Target, an SMI1/KNR4 family protein from Pseudomonadota: MARDQTIYLLEKMKNRNSRDPNHGTQILGASEPLLEISTFADSFVRPLSPMLRSRFQFCGSWKNARLSQNWLSLTEIRDAKNNETLSKWVALRTENSYDNDPPGCVAAENCAVFSYNPYEPEETYLVWEDGKEEPLVWEYFGWDYLRFENLNHYLEYIVGDRTVDDSGRIQAEP

Starting nanobody, numbered sequentially along the chain: QVQLQESGGGLVQPGGSLRLSCAASGTRKMRFSMGWYRQAPGKERELVASIGRKRKTFYAESVEGRFTISRDNVKNTLYLQMNSLKPEDTAMYYCRDYLFISWGQGTQVTVSS

Predicted structure:
Amino acid sequence: MARDQTIYLLEKMKNRNSRDPNHGTQILGASEPLLEISTFADSFVRPLSPMLRSRFQFCGSWKNARLSQNWLSLTEIRDAKNNETLSKWVALRTENSYDNDPPGCVAAENCAVFSYNPYEPEETYLVWEDGKEEPLVWEYFGWDYLRFENLNHYLEYIVGDRTVDDSGRIQAEP
Amino acid sequence: QVQLQESGGGLVQPGGSLRLSCAASGTRKMRFSMGWYRQAPGKERELVASIGRKRKTFYAESVEGRFTISRDNVKNTLYLQMNSLKPEDTAMYYCRDYLFISWGQGTQVTVSS
């Protein structure tokens, strides 16, 4: 069995955050005995992909996982409509989605919220494409985003093992 | 080495105005969302305003209508115009480049009689 690269990257991320004096205090909740993730379609859930299984086995909620962004537990994702601030950001993002941008311009059964910043419009969405087990990761910072092929690519970027090429990775190129 | 540098802070009376600037050094271009944050003594750093590369904006409720964020992509500079200043606006103000996860050194704004 191959070594679990996702767990390795999550541990690296946690350790780097702990050593950064400018990073907020992390709070990790217990993992949940759940094997599915809720999408924006009320009656449609998706099985956890291998990388997502590892992410949600590592911990449930994770406050300040990425700077001020809170990574949601599976229960929090299921109950996202009850989160006033998250709902506000999702609505703002939906109103300003165009082309193929989540969440407003992708089918609800193909999209889930992954994380959000409780203080400003920063959110991360998972987007499933036909024929791919691992969803894309779309990280929004205000009015701009970065897009990653899967969770491991996103984690590699977070921990500094993958660089972002402005010309090739930034959605809003003219 | 130094990527972002804030300026324009100072001491001002309530009701006054200040204009903060944030310049990127070297050959770095402002190609992504940027933001102004502030941190008062004993408090966590909080967002004041942010602006996308296409100049869409977001403001914290406490400053909306009083503060204006803007950017000059030719001069590679971010601005914060602060009007109708209140004592509650007293803080160290920082700019942030969201793409490179970098912060400036900060500029102090003090609003008191």

All structures and rankings here come from prediction, and none reflects a measured affinity.

## Mutant 1

Phe58→Tyr/Ile101→Asn ranked better than the starting design and became the reference. In CDR2, Tyr58 kept the old ring's contacts with target Trp89 and Pro121 but touched Leu92 in place of Glu120. Neighbouring Thr57 gained a backbone hydrogen bond to target Trp143. In CDR3, Asn101 rested against target Leu67, as isoleucine had. Neither swap could be credited separately.

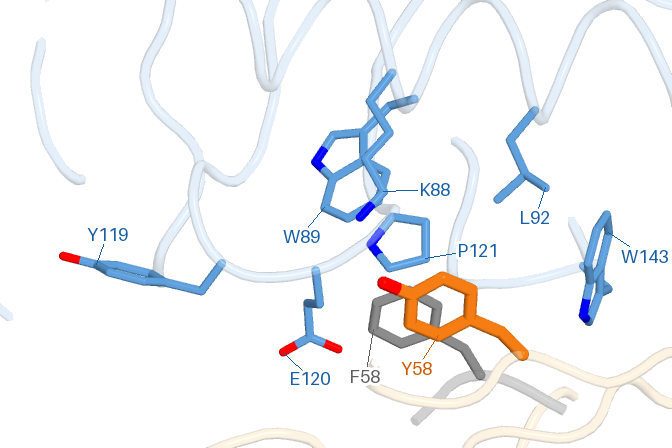
Phe58→Tyr near target Trp89, Leu92 and Pro121, with the old side chain in gray, the new one in orange and target residues in blue. Only one of the repeated predictions is pictured each time, with dashes for its possible hydrogen bonds; only those that persist from model to model count as bonds in the text.

## Mutant 2

Ser33→Thr, in CDR1, gave a predicted gain and was carried forward. Like serine, threonine hydrogen-bonded to the backbone of target Phe141 and to Asp144, through both side chain and main chain. It gave up bonds to the backbones of Trp143 and Asp144 but added packing against Phe141. The extra methyl probably improved the fit while leaving the hydroxyl available.

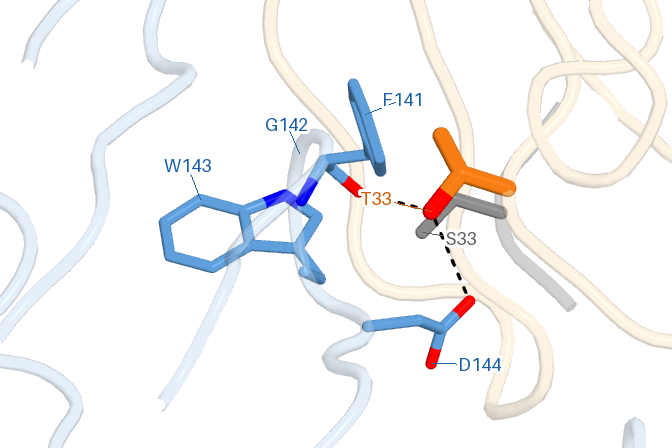
Ser33→Thr beside target Phe141, Trp143 and Asp144.

## Mutant 3

Arg53→Pro/Tyr58→Ser ranked far worse, and the reference stood. No reliable binding arrangement was predicted for this CDR2 pair. The backbone of Arg53 had hydrogen-bonded to target Asp144, and proline has no amide hydrogen to donate. Serine, meanwhile, removed the ring that had lain against target Trp89 and Pro121. Either change could have been responsible.

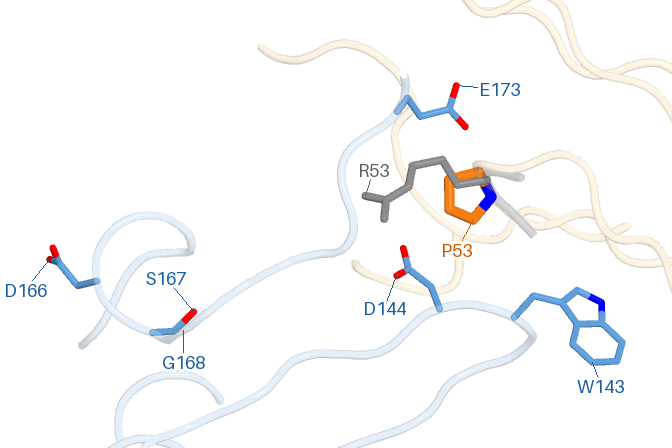
Arg53→Pro with target Trp143, Asp144 and Ser167.

## Mutant 4

Thr33→Val/Tyr58→Phe brought a large predicted loss and was dropped. Valine, shaped much like threonine, touched target Phe141 and Asp144 and kept the main-chain bond to Asp144, but the hydroxyl's hydrogen bonds were gone. Binder Lys54 also lost its bond to the target's Tyr98. Phe58 retained the contacts with target Trp89 and Pro121, making position 33 the likelier cause, though this pair could not establish that.

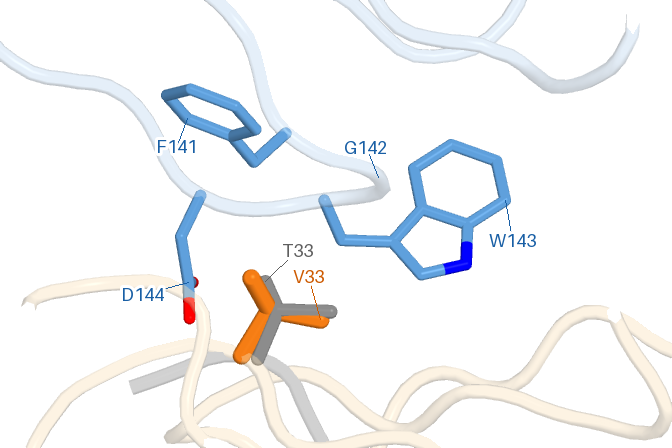
Thr33→Val beside target Phe141 and Asp144.

## Mutant 5

Tyr98→Asp, in the binder's CDR3, ranked far below the reference. Tyrosine had hydrogen-bonded to target Glu120 and leaned against Phe141. Aspartate still touched Phe141, but lost the hydrogen bond and put a negative charge near Glu122. Repulsion from this acidic patch plausibly added to the cost.

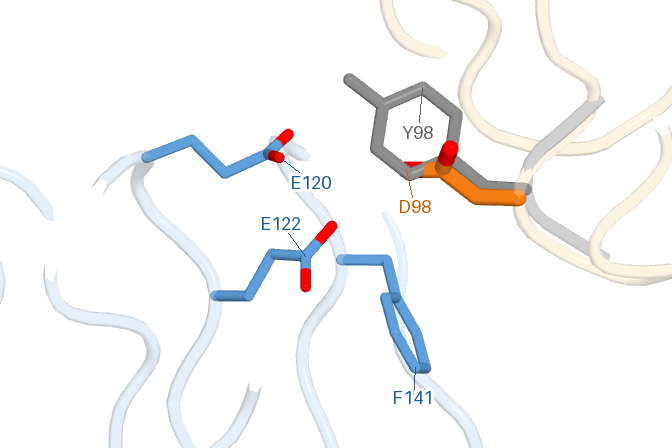
Tyr98→Asp near target Glu120, Glu122 and Phe141.

## Mutant 6

Arg28→Lys/Tyr98→Arg ranked better and became the new reference. Neither residue at CDR1 position 28 held a steady contact with the target. Arg98 preserved the contact with target Phe141 and exchanged the hydrogen bond to Glu120 for a salt bridge with Glu122, while binder Arg96 lost its own bridge to that glutamate. The contacts pointed to position 98, without separating the two swaps.

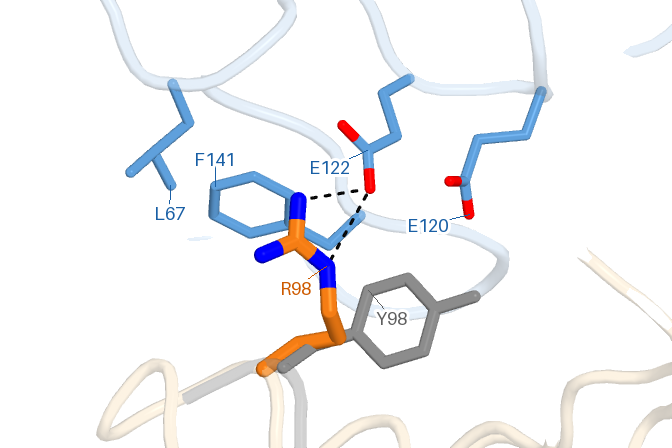
Tyr98→Arg among target Glu120, Glu122 and Phe141.

## Mutant 7

Lys54→Phe, in CDR2, produced a predicted loss and was not kept. Lysine had touched target Glu173, whereas phenylalanine found no lasting partner. Elsewhere, binder Phe32 lost contact with target Tyr145, and a new salt bridge from binder Arg96 to Glu120 did not rescue the ranking. A flexible, positive side chain probably suited this position better than a hydrophobic ring.

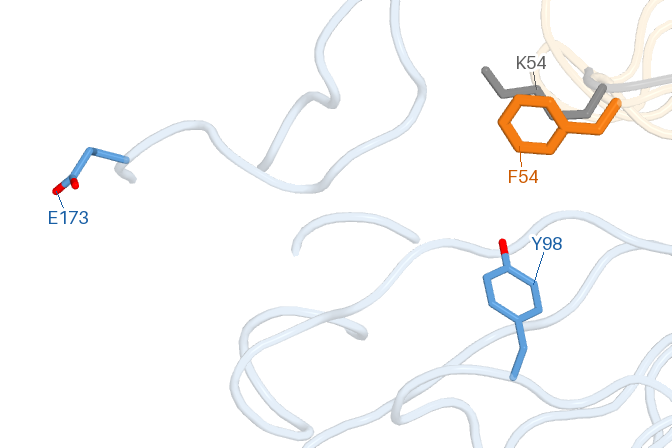
Lys54→Phe near the target's Tyr98 and Glu173.

## Mutant 8

With Phe32→Met in CDR1, the design ranked better and replaced the reference. Methionine stayed against target Phe141 and Asp144, but left Tyr145, Leu146 and Ile170 for the loop residues Ser167 and Gly168. Binder Lys29 gained a backbone hydrogen bond to target Asp166, and Arg98 gained a salt bridge with Glu139, although it also approached the like-charged Arg66. The more flexible side chain may have let the binder's loops settle more favorably.

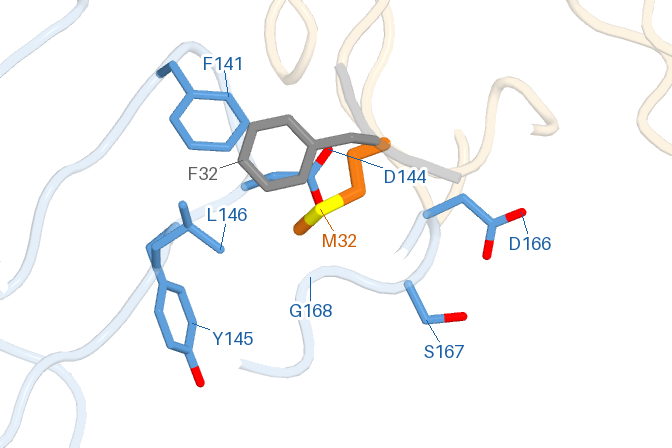
Phe32→Met with target Phe141, Asp144, Ser167 and Gly168.

## Mutant 9

Arg98→Tyr, restoring the original CDR3 residue, ranked worse, so arginine stayed. Tyrosine touched target Glu122 and Phe141 and recovered its hydrogen bond to Glu120, while binder Arg96 again paired with Glu122. These apparently did not make up for Arg98's salt bridges with Glu122 and Glu139. This single swap showed that arginine was preferred here in its own right.

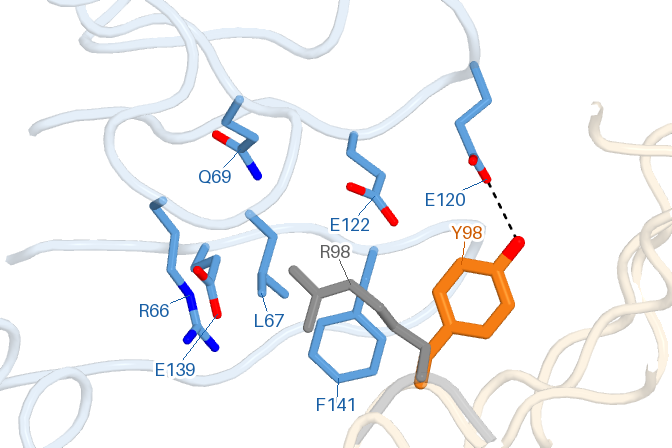
Arg98→Tyr among target Glu120, Glu122, Glu139 and Phe141.

## Mutant 10

A large predicted loss followed Lys54→Gly/Arg96→Glu, and both swaps were discarded. The complex could not be modelled with confidence. Lys54 in CDR2 had hydrogen-bonded to the target's Tyr98, which a glycine lacking a side chain was ill equipped to do. Arg96 in CDR3 had only grazed target Leu67, Glu120 and Glu122, but glutamate there could face repulsion from the acidic residues. Each swap's share remained unknown.

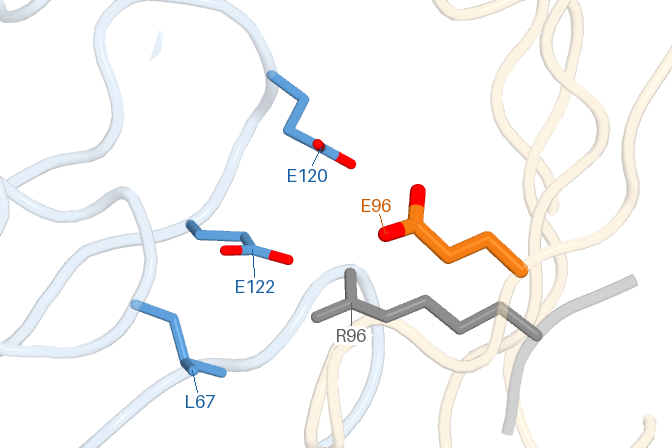
Arg96→Glu near target Leu67, Glu120 and Glu122.

## Mutant 11

Arg98→Gly ranked far worse than the reference. The CDR3 salt bridges to target Glu122 and Glu139 disappeared, and only a faint contact with Phe141 remained. New interactions elsewhere, including a salt bridge from binder Arg53 to target Asp144, did not compensate. Losing both charge and bulk was the likely cause, perhaps along with a looser loop.

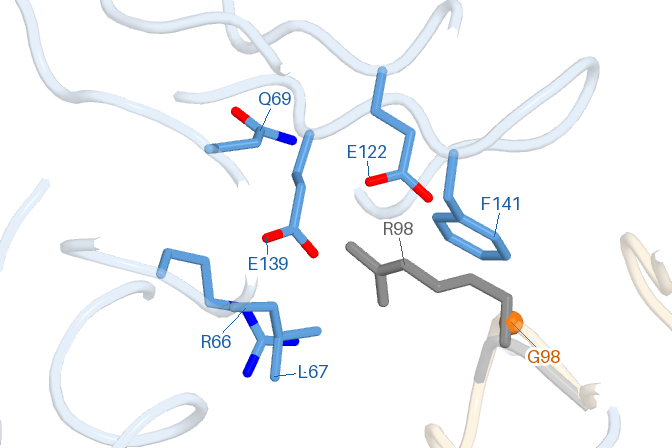
Arg98→Gly near target Glu122, Glu139 and Phe141.

## Mutant 12

Gly52→Glu/Phe100→Met also ranked far worse and was set aside, with no dependable placement on the target. Gly52 in CDR2 had just brushed target Asp144, so glutamate may have introduced crowding and repulsion. In CDR3, methionine replaced a ring that had rested against target Asp166. Neither explanation was tested alone.

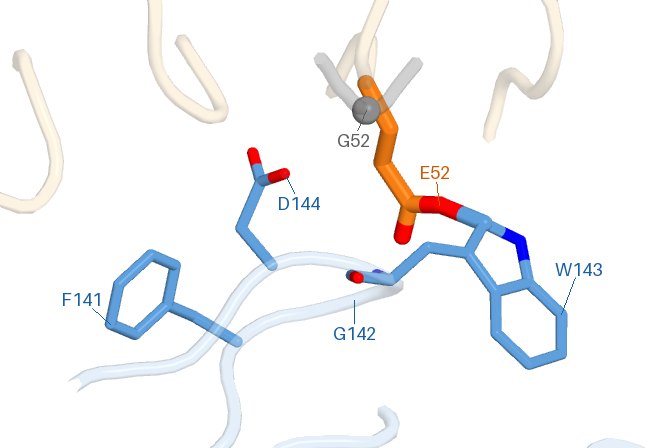
Gly52→Glu beside target Phe141, Trp143 and Asp144.

## Mutant 13

Tyr58→Phe left the ranking essentially unchanged, and the reference kept tyrosine. The CDR2 ring still met target Trp89 and Pro121, losing only Leu92, so the hydroxyl seemed to matter little. Although the background had changed, this strengthened the inference that Thr33→Val drove the loss in mutant 4. It also cautioned against crediting mutant 1's gain to tyrosine.

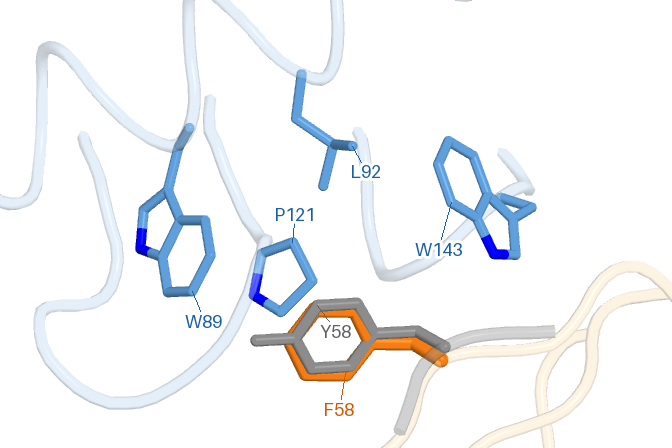
Tyr58→Phe against target Trp89, Leu92 and Pro121.

## Mutant 14

Thr33→Leu caused a large predicted loss and was not retained. No trustworthy model of the complex emerged. Leucine lacked the hydroxyl with which Thr33 had bonded to target Asp144 and the Phe141 backbone, and its bulk may have crowded the site. Together with the serine and valine results, this suggested that CDR1 needed a small polar side chain here.

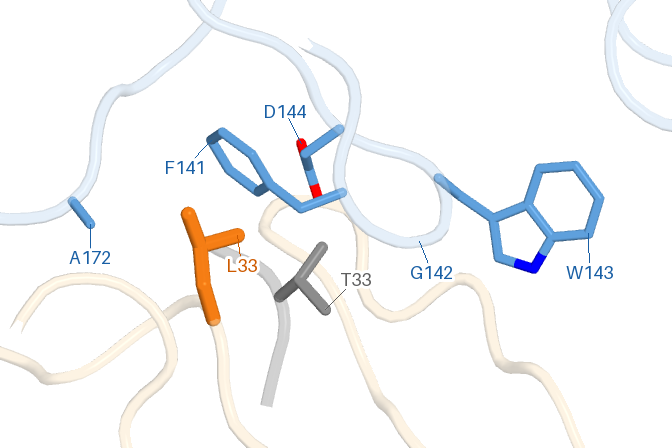
Thr33→Leu beside target Phe141, Gly142 and Asp144.

## Mutant 15

Arg98→Ile ranked worse, leaving the reference in place. Isoleucine maintained contact with target Phe141, which neighbouring Leu99 now also reached, but it could not form the salt bridges with Glu122 and Glu139. Like tyrosine, it cost less than glycine had. Bulk against Phe141 therefore seemed to provide part of this CDR3 position's value, and positive charge a further part.

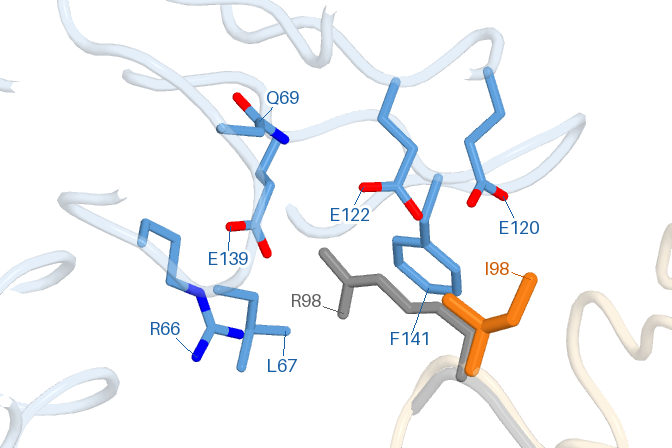
Arg98→Ile among target Glu122, Glu139 and Phe141.

## Mutant 16

Arg53→Pro, this time alone, ranked far worse and was dropped. Proline made only marginal contact with target Asp144, losing arginine's main-chain hydrogen bond to it and the bond to the Ser167 backbone. The disturbance spread from CDR2 to CDR1, where Lys29 and Arg31 lost their polar links to target Asp166 and Met32 left Gly168. Proline could thus have accounted for mutant 3's loss, leaving serine at position 58 unjudged.

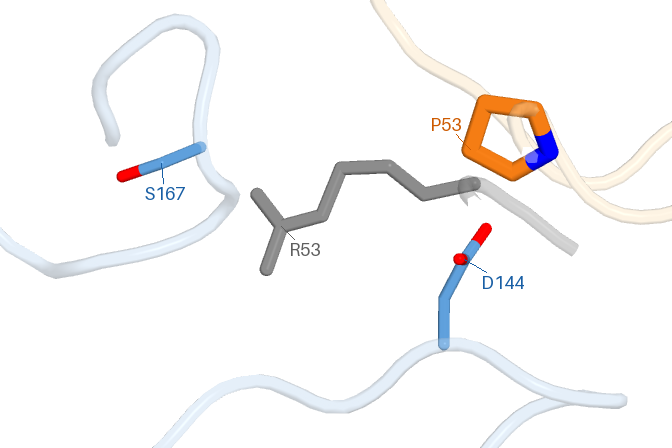
Arg53→Pro near target Asp144 and Ser167.

## The final design and what the target favors

The best design was mutant 8, carrying Arg28→Lys/Phe32→Met/Ser33→Thr/Phe58→Tyr/Tyr98→Arg/Ile101→Asn. It ranked far better than the start, with a confidently predicted interface.

Final sequence: QVQLQESGGGLVQPGGSLRLSCAASGTKKMRMTMGWYRQAPGKERELVASIGRKRKTYYAESVEGRFTISRDNVKNTLYLQMNSLKPEDTAMYYCRDRLFNSWGQGTQVTVSS

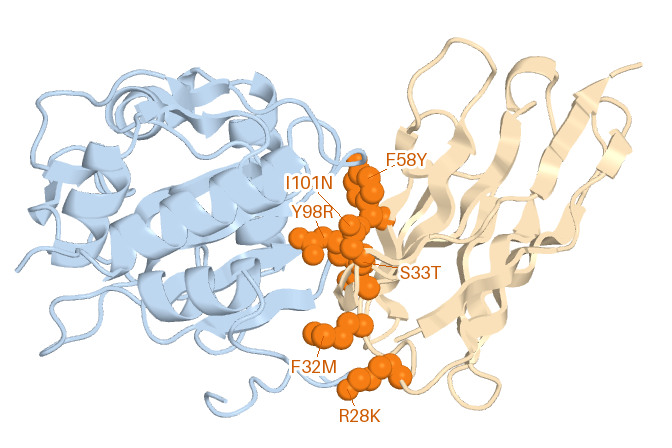
The whole final complex, with the target in pale blue, the binder in pale orange and side chains that differ from the start as orange spheres.

The predictions favored a binder anchored on the target's Phe141–Asp144 segment. Binder position 33 called for a small hydroxyl-bearing side chain, with threonine ahead of serine, and position 53 for a backbone able to hydrogen-bond to Asp144. At position 32, flexible methionine beat phenylalanine, in a model where CDR1 also engaged the target's Asp166–Gly168 loop.

At binder position 98, the preference was for a long, positive side chain that could lie against target Phe141 and reach Glu122 and Glu139. Lysine was favored over phenylalanine at position 54, and either tyrosine or phenylalanine served at position 58, against target Trp89 and Pro121. The individual contributions of Lys28 and Asn101 remained untested.

The predictions argued against purely hydrophobic side chains at position 33, proline at 53, and glycine or aspartate at 98, where tyrosine and isoleucine also fell short. Glutamate at 52 or 96 appeared only in paired swaps, but those large losses also counseled against placing negative charge opposite this acidic surface.